# Designing a minibinder against a PIN domain protein

A tyrosine stands on one of the target's helices, beside a lysine and just ahead of a short loop. The target is a PIN domain-containing protein from cyanobacteria, and its partner here is a 65-residue minibinder.

Target sequence: MTVSLRCVIDTNICIKLFVADLLTSKVNQLFTHLDDPSVEFFVPDLFYIECANVLWKYVRANLYTAEQVKADLSDLKALRFQVISTKDLISNAVQIGLDYGITAYDGCYVALSEQVKAPLLTLDERLVNSLTGSRFDVRLFTTFSLK

Starting binder: MSYENLSDEEKIEKVLEILRKHGLEDDVKSVEEQVKNGVPLKIIVFPVLAEDDEADEEIIEIFRN

Every structure and outcome below comes from computational prediction, and none from laboratory measurement. Each round changes the working design, meaning the best binder so far. At first this is the starting binder, which has no reliably modelled position on the target.

## The binder's helices and an early loop

Q: In round 1, are p.Val45Ile, p.Phe46Leu and p.Arg64Ser together predicted to outperform the working design?

A: No, they perform alike, and the changes are dropped. Contacts do appear: binder Ile45 meets target Leu63, while binder Leu46 lies against target Val19, Tyr58 and Leu63, its backbone hydrogen-bonding to Tyr58. Binder Ser64 grazes target Arg60 to Asn62. Plausible contacts need not mean better predicted binding.

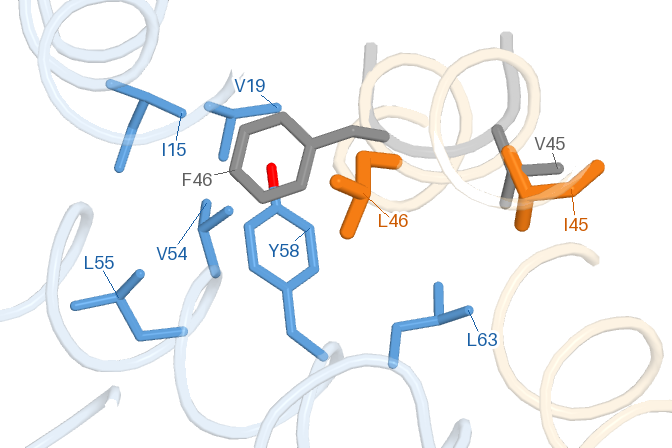
Changes p.Phe46Leu and p.Val45Ile near target Val19, Tyr58 and Leu63, with old side chains gray, new ones orange and target residues blue. The close-ups each come from a single predicted structure, whose polar contacts are dashed; the text follows the consensus of the predictions, so the two can differ.

Q: Following p.Val45Ile and p.Phe63Leu in round 2, how does predicted binding compare?

A: It is comparable, and neither change stays. Both swap one hydrophobic side chain for another, and the binder still finds no dependable placement.

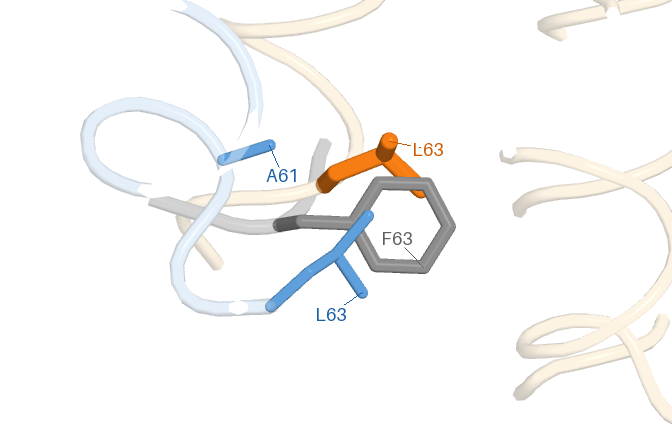
Change p.Phe63Leu near target Ala61 and Leu63.

Q: Are round 3's p.Gly23Glu and p.Glu57Lys predicted to strengthen or weaken binding?

A: Neither; it stays about the same, and both are discarded. Adding a charge in a binder loop and reversing one in helix 4 leaves the placement unresolved.

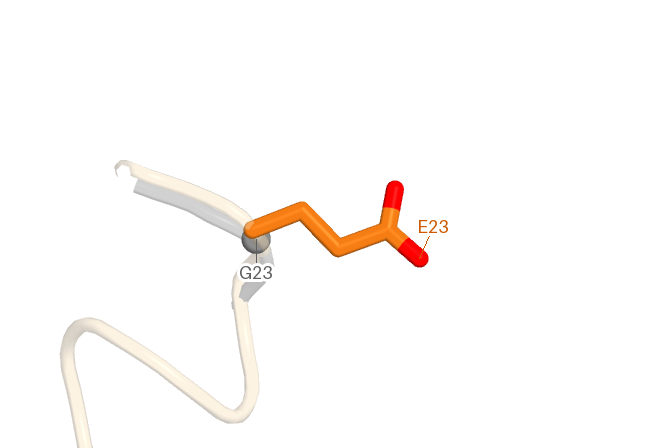
Change p.Gly23Glu, with no target residue near enough to draw.

Q: How would you describe the predicted impact of p.Arg64Ser alone in round 4?

A: Negligible, most likely, so it is not kept. Binder Ser64, at the end of helix 4, gains a backbone hydrogen bond to target Asn62, apparently too little to matter.

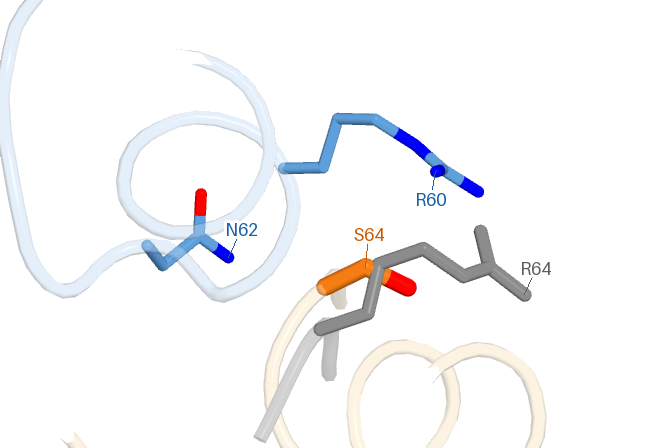
Change p.Arg64Ser near target Arg60 and Asn62.

Q: Is round 5's p.Ile43Met predicted to be affinity-enhancing, affinity-reducing or affinity-neutral?

A: Affinity-neutral, and it is set aside. The flexible methionine reaches from binder helix 3 to the target loop of Ala20, Asp21 and Leu22, without evident benefit.

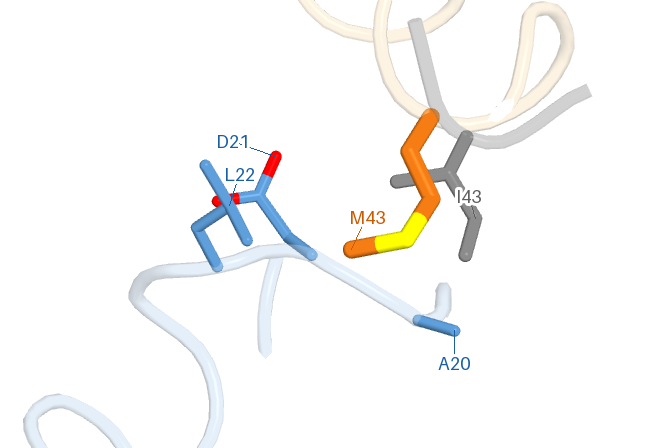
Change p.Ile43Met near target Ala20, Asp21 and Leu22.

Q: How would round 6's p.Gln34Asn and p.Asp56Gly alter modelled engagement with the target?

A: They leave it essentially unchanged. Trimming side chains in binder helices 2 and 4 yields no settled placement, so the starting binder remains the working design.

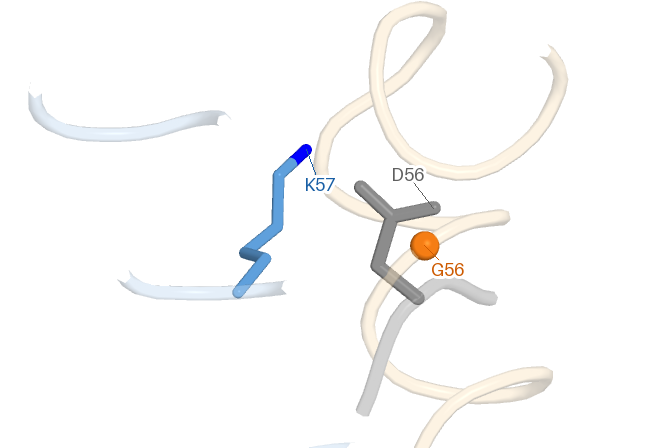
Change p.Asp56Gly near target Lys57.

## Around the target's lysines and arginines

Q: In round 7, is p.Pro47Asp predicted to outperform the working design?

A: Yes, by a wide margin, and it is carried forward. The previously unplaced binder now docks, with Asp47 in helix 3 forming a salt bridge to target Lys16, despite the like charge of target Asp21 nearby. The bridge plausibly fixes the binder's position, and losing a proline may also steady the helix.

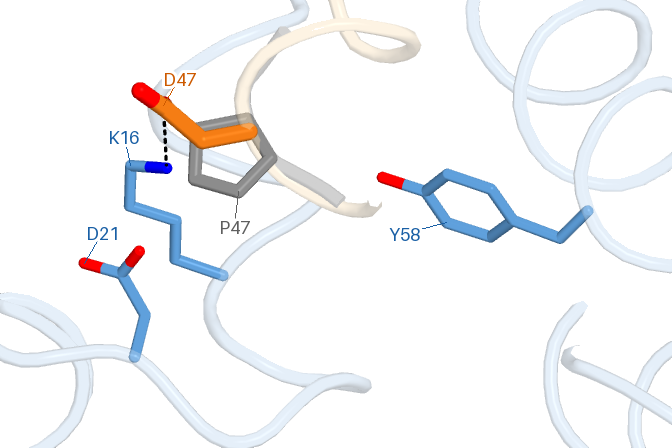
Change p.Pro47Asp near target Lys16, Asp21 and Tyr58.

Q: Following p.Asp26Gly and p.Phe63Leu in round 8, how does predicted binding compare?

A: It is far worse, and both are dropped. Binder Asp26 had a salt bridge to target Arg126, while binder Phe63 rested on target Ala61 and made a backbone hydrogen bond to Asn62. The variant loses its reliable placement altogether, and either change could be responsible.

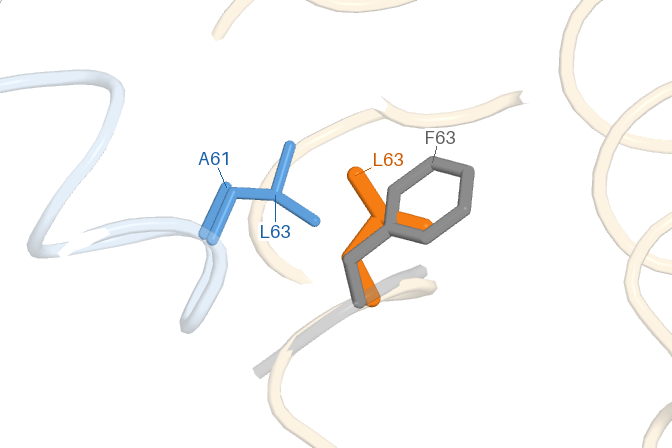
Change p.Phe63Leu near target Ala61 and Leu63.

Q: Are round 9's p.Asp47Glu, p.Ala50Gly and p.Asp56Gln predicted to strengthen or weaken binding?

A: They are predicted to weaken it, so none stays. Binder Glu47 loses the bridge to target Lys16 yet remains near target Asp21, suggesting that reach matters as well as charge. Binder Gln56 trades a salt bridge with target Lys57 for a hydrogen bond, and Gly50 gives up a faint touch on target Tyr58.

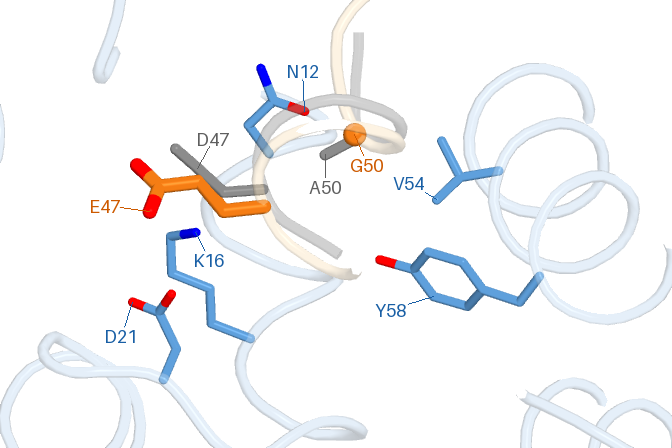
Changes p.Asp47Glu and p.Ala50Gly near target Asn12, Lys16, Asp21 and Val54.

## Binder helix 3 and the loop that follows

Q: How would you describe the predicted impact of p.Ala50Leu and p.Arg64Ser in round 10?

A: Positive, most likely, and both are kept. Binder Ala50 only skimmed the surface, whereas leucine fills out against target Asn12, Ile15 and Val54. Binder Ser64 removes a positive charge beside target Arg60. Better packing and less repulsion could both contribute; serine's neutral showing in round 4 came before the binder had settled.

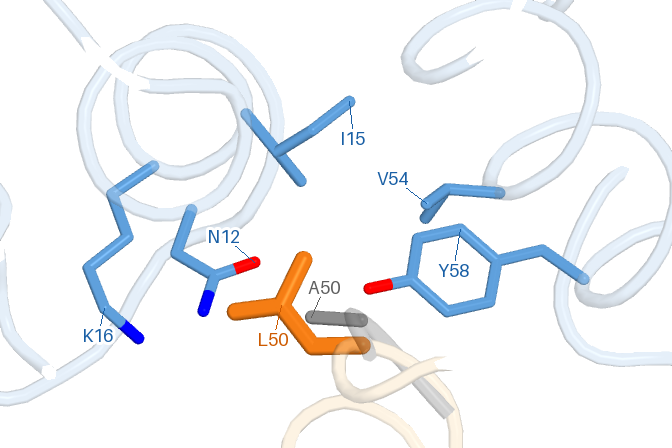
Change p.Ala50Leu near target Asn12, Ile15 and Val54.

Q: Are round 11's p.Asp27Val, p.Ile43Met and p.Val45Ile predicted to be affinity-enhancing, affinity-reducing or affinity-neutral?

A: Affinity-enhancing, and all join the working design. Binder Met43 presses against target Ala20 and Asp21, which isoleucine only brushed. Binder Ile45 keeps valine's contact with target Leu63, and position 27 has no lasting target contact either way. Target Lys57 also switches its salt bridge from binder Asp52 to Asp53. Fuller packing may explain the gain, but no change can be singled out.

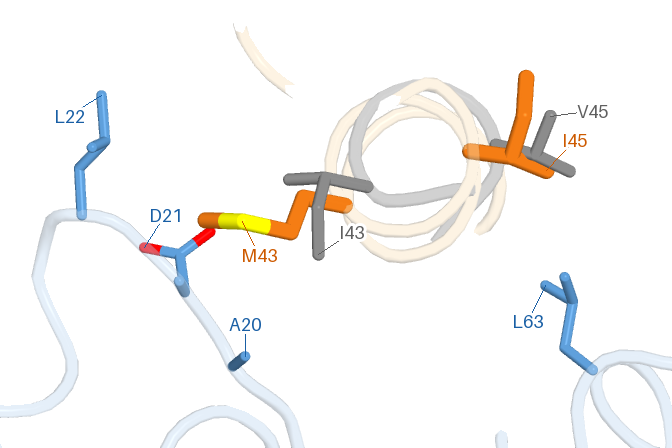
Changes p.Ile43Met and p.Val45Ile near target Ala20, Asp21 and Leu63.

Q: How would round 12's p.Asp53Trp alter modelled engagement?

A: It strengthens engagement and is kept. This binder loop position gives up its bridge to target Lys57 and lays a tryptophan against target Arg126, while binder Glu51 gains hydrogen bonds to target Asn12 and Lys57. Aromatic rings pair well with arginine, and the new contacts seemingly outweigh both the lost bridge and Glu51's approach to target Asp124.

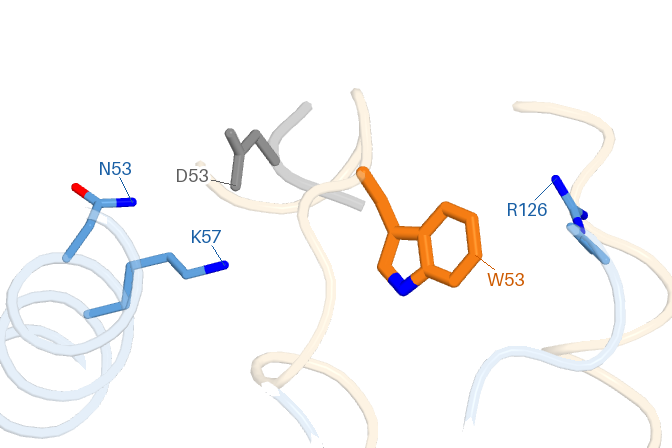
Change p.Asp53Trp near target Asn53, Lys57 and Arg126.

## The patch around target Leu63

Q: In round 13, is p.Ile45Lys predicted to outperform the working design?

A: No, it underperforms badly and is discarded. Binder Lys45 still touches target Leu63, but binder Lys42 loses its contact there, and contacts at the end of helix 4 shift. A charged side chain probably suits this hydrophobic spot poorly, even when it reaches the same partner.

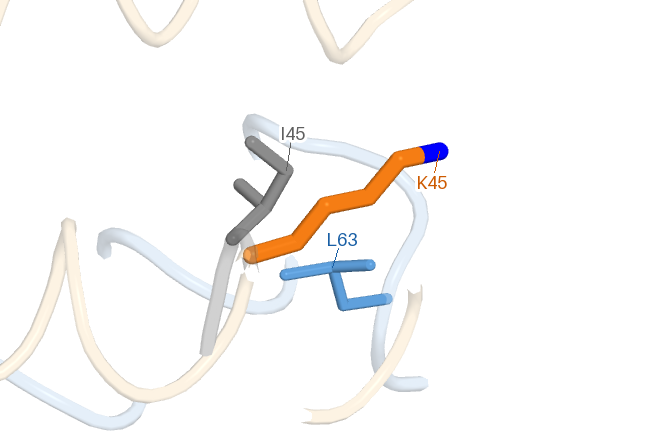
Change p.Ile45Lys beside target Leu63.

Q: Following p.Lys42Glu, p.Ile45Met and p.Phe46Leu in round 14, how does predicted binding compare?

A: It is much worse, and none is retained. Binder Glu42 hardly reaches target Leu63, against which lysine lay, though Met45 holds its contact. Binder Leu46 keeps target Val19, Tyr58 and Leu63 but misses Tyr64, which phenylalanine covered. Binder Trp53 also leaves target Arg126. Thinner packing at several points is a likely cause.

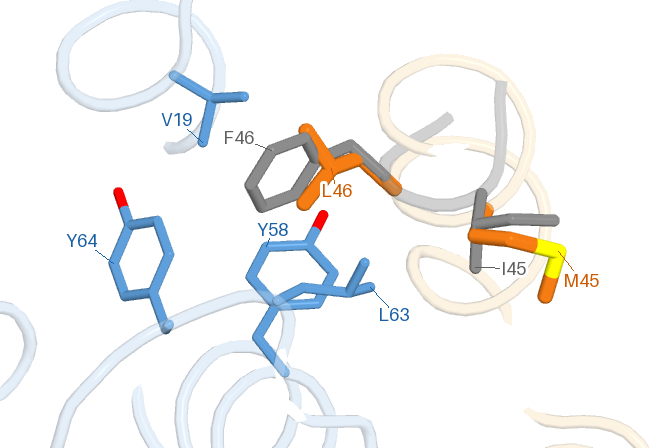
Changes p.Phe46Leu and p.Ile45Met near target Val19, Tyr58, Leu63 and Tyr64.

## Across the interface, from target Asp21 to Arg126

Q: Are round 15's p.Met43Gln, p.Asp52Ile and p.Asp56Ala predicted to strengthen or weaken binding?

A: They are predicted to weaken it greatly, and are dropped. Binder Asp52 and Asp56 both form salt bridges to target Lys57 in the working design, and their uncharged replacements cannot. Binder Gln43 loses target Ala20, and Trp53 loses target Arg126. Stripping Lys57 of these partners is a plausible cost, though not one tested alone.

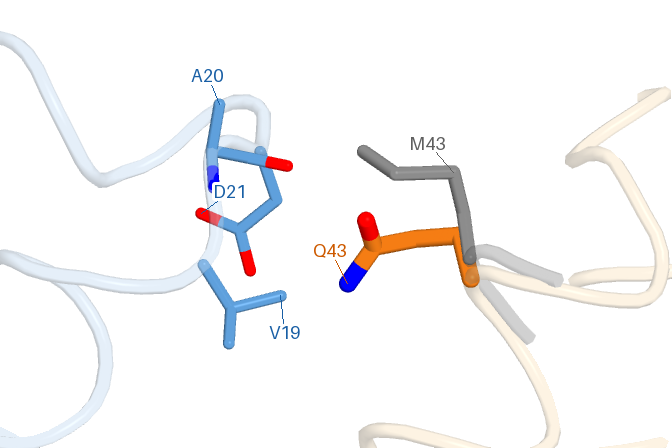
Change p.Met43Gln near target Val19, Ala20 and Asp21.

Q: How would you describe the predicted impact of p.Met43Phe, p.Leu50Val and p.Asp52Glu in round 16?

A: Negative, most likely, so the working design stands. Binder Phe43 keeps target Ala20 but loses Asp21, and the smaller Val50 still meets target Asn12 and Ile15. Binder Glu52 preserves the bridge to target Lys57 and adds a hydrogen bond to target Asn53. These modest differences do not clearly explain the decline.

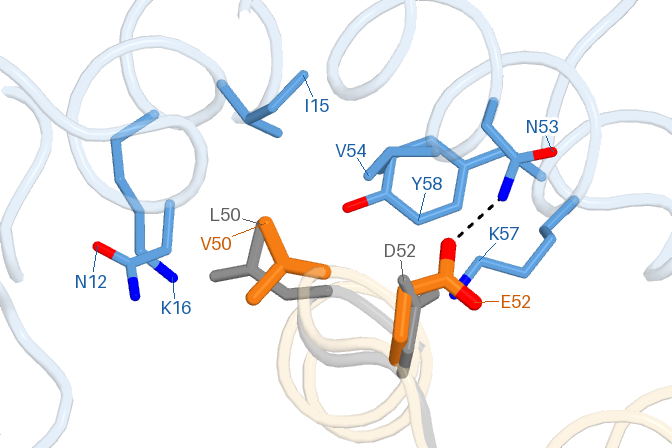
Changes p.Leu50Val and p.Asp52Glu near target Asn12, Ile15, Asn53 and Lys57.

Q: Are round 17's p.Asp26Gln, p.Asp56Glu and p.Phe63Ser predicted to be affinity-enhancing, affinity-reducing or affinity-neutral?

A: Strongly affinity-reducing, and none stays. Neutral binder Gln26 loses the bridge to target Arg126, and Trp53 slips off that arginine too. Binder Glu56 still pairs with target Lys57. Binder Ser63 touches and hydrogen-bonds to target Ala61 but loses the backbone bond to Asn62. As in round 8, positions 26 and 63 change together, so their effects cannot be separated.

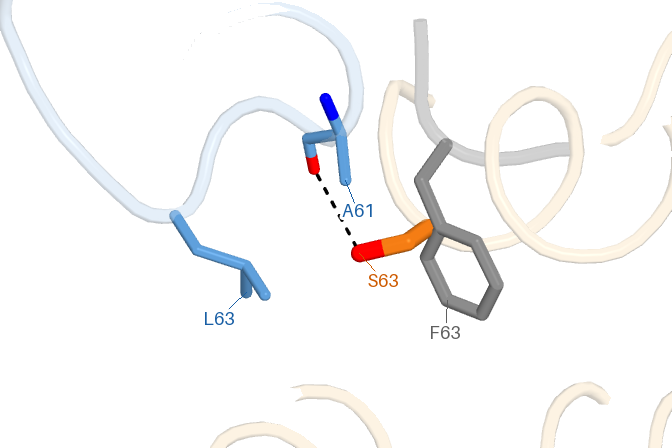
Change p.Phe63Ser near target Ala61 and Leu63.

Q: How would round 18's p.Phe46Leu and p.Ser64Arg alter modelled engagement?

A: They weaken it and are discarded. Binder Leu46 holds target Tyr58 and Leu63 but loses Val19 and Tyr64, while binder Arg64 restores the like charge beside target Arg60. Binder Met43 also loses target Asp21. Reduced coverage and renewed repulsion may both count.

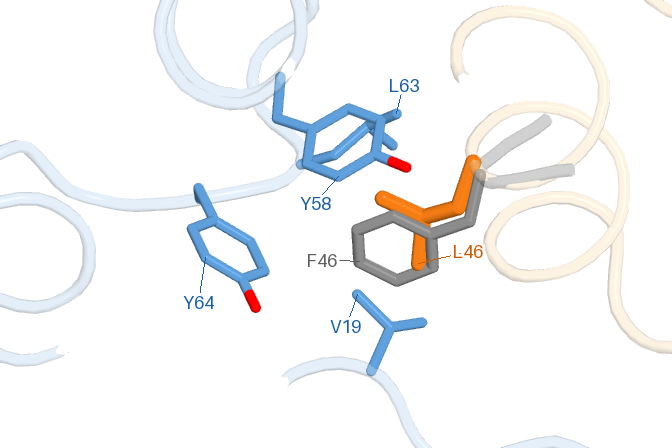
Change p.Phe46Leu near target Val19, Tyr58, Leu63 and Tyr64.

Q: In round 19, is p.Asp47Ser predicted to outperform the working design?

A: No, it falls far short and is dropped. Binder Ser47 loses the bridge to target Lys16 and makes no lasting contact. Escaping the charge of target Asp21 does not compensate. Since serine is not proline either, this suggests that round 7's gain owes much to the aspartate itself.

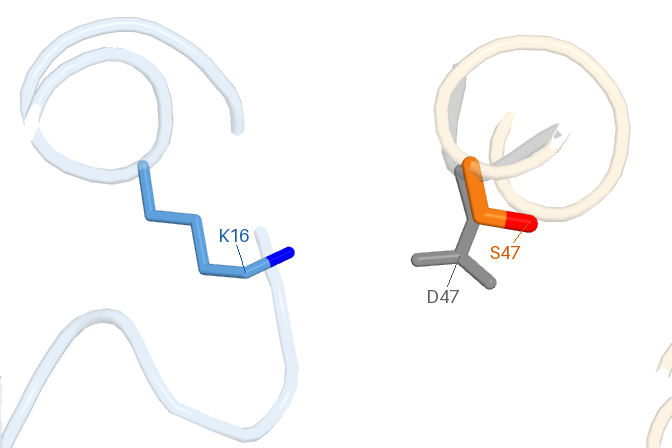
Change p.Asp47Ser near target Lys16.

## The whole interface

The best design overall comes from round 12. It carries p.Asp27Val, p.Ile43Met, p.Val45Ile, p.Pro47Asp, p.Ala50Leu, p.Asp53Trp and p.Arg64Ser, and is predicted to bind far better than the start, with a confidently modelled interface.

Final binder: MSYENLSDEEKIEKVLEILRKHGLEDVVKSVEEQVKNGVPLKMIIFDVLLEDWEADEEIIEIFSN

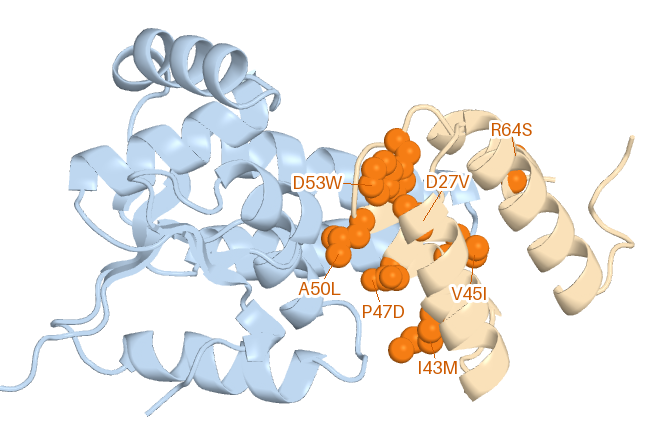
The final complex, with the target pale blue, the binder pale orange and side chains that differ from the start as orange spheres.

The predictions favor a binder that packs helix 3 against the target and surrounds that contact with acidic side chains. Single changes give the clearest support to three binder positions: a short acid at 47 for target Lys16, a hydrophobic isoleucine at 45 for target Leu63, and a tryptophan at 53 for target Arg126.

With less certainty, because the changes come in groups, they favor binder Phe46 across target Val19, Tyr58, Leu63 and Tyr64, Leu50 against target Asn12 and Ile15, and Met43 against target Ala20 and Asp21. Around these, they favor acids at binder 52 and 56 for target Lys57 and at 26 for target Arg126, with binder Lys42 on target Leu63 and Phe63 on target Ala61.

The predictions argue most directly against lysine at binder position 45 and against giving up the aspartate at 47. More tentatively, they disfavor shrinking positions 46, 50 or 63, neutralizing the acids that face the target's basic residues, and placing arginine at 64 beside target Arg60.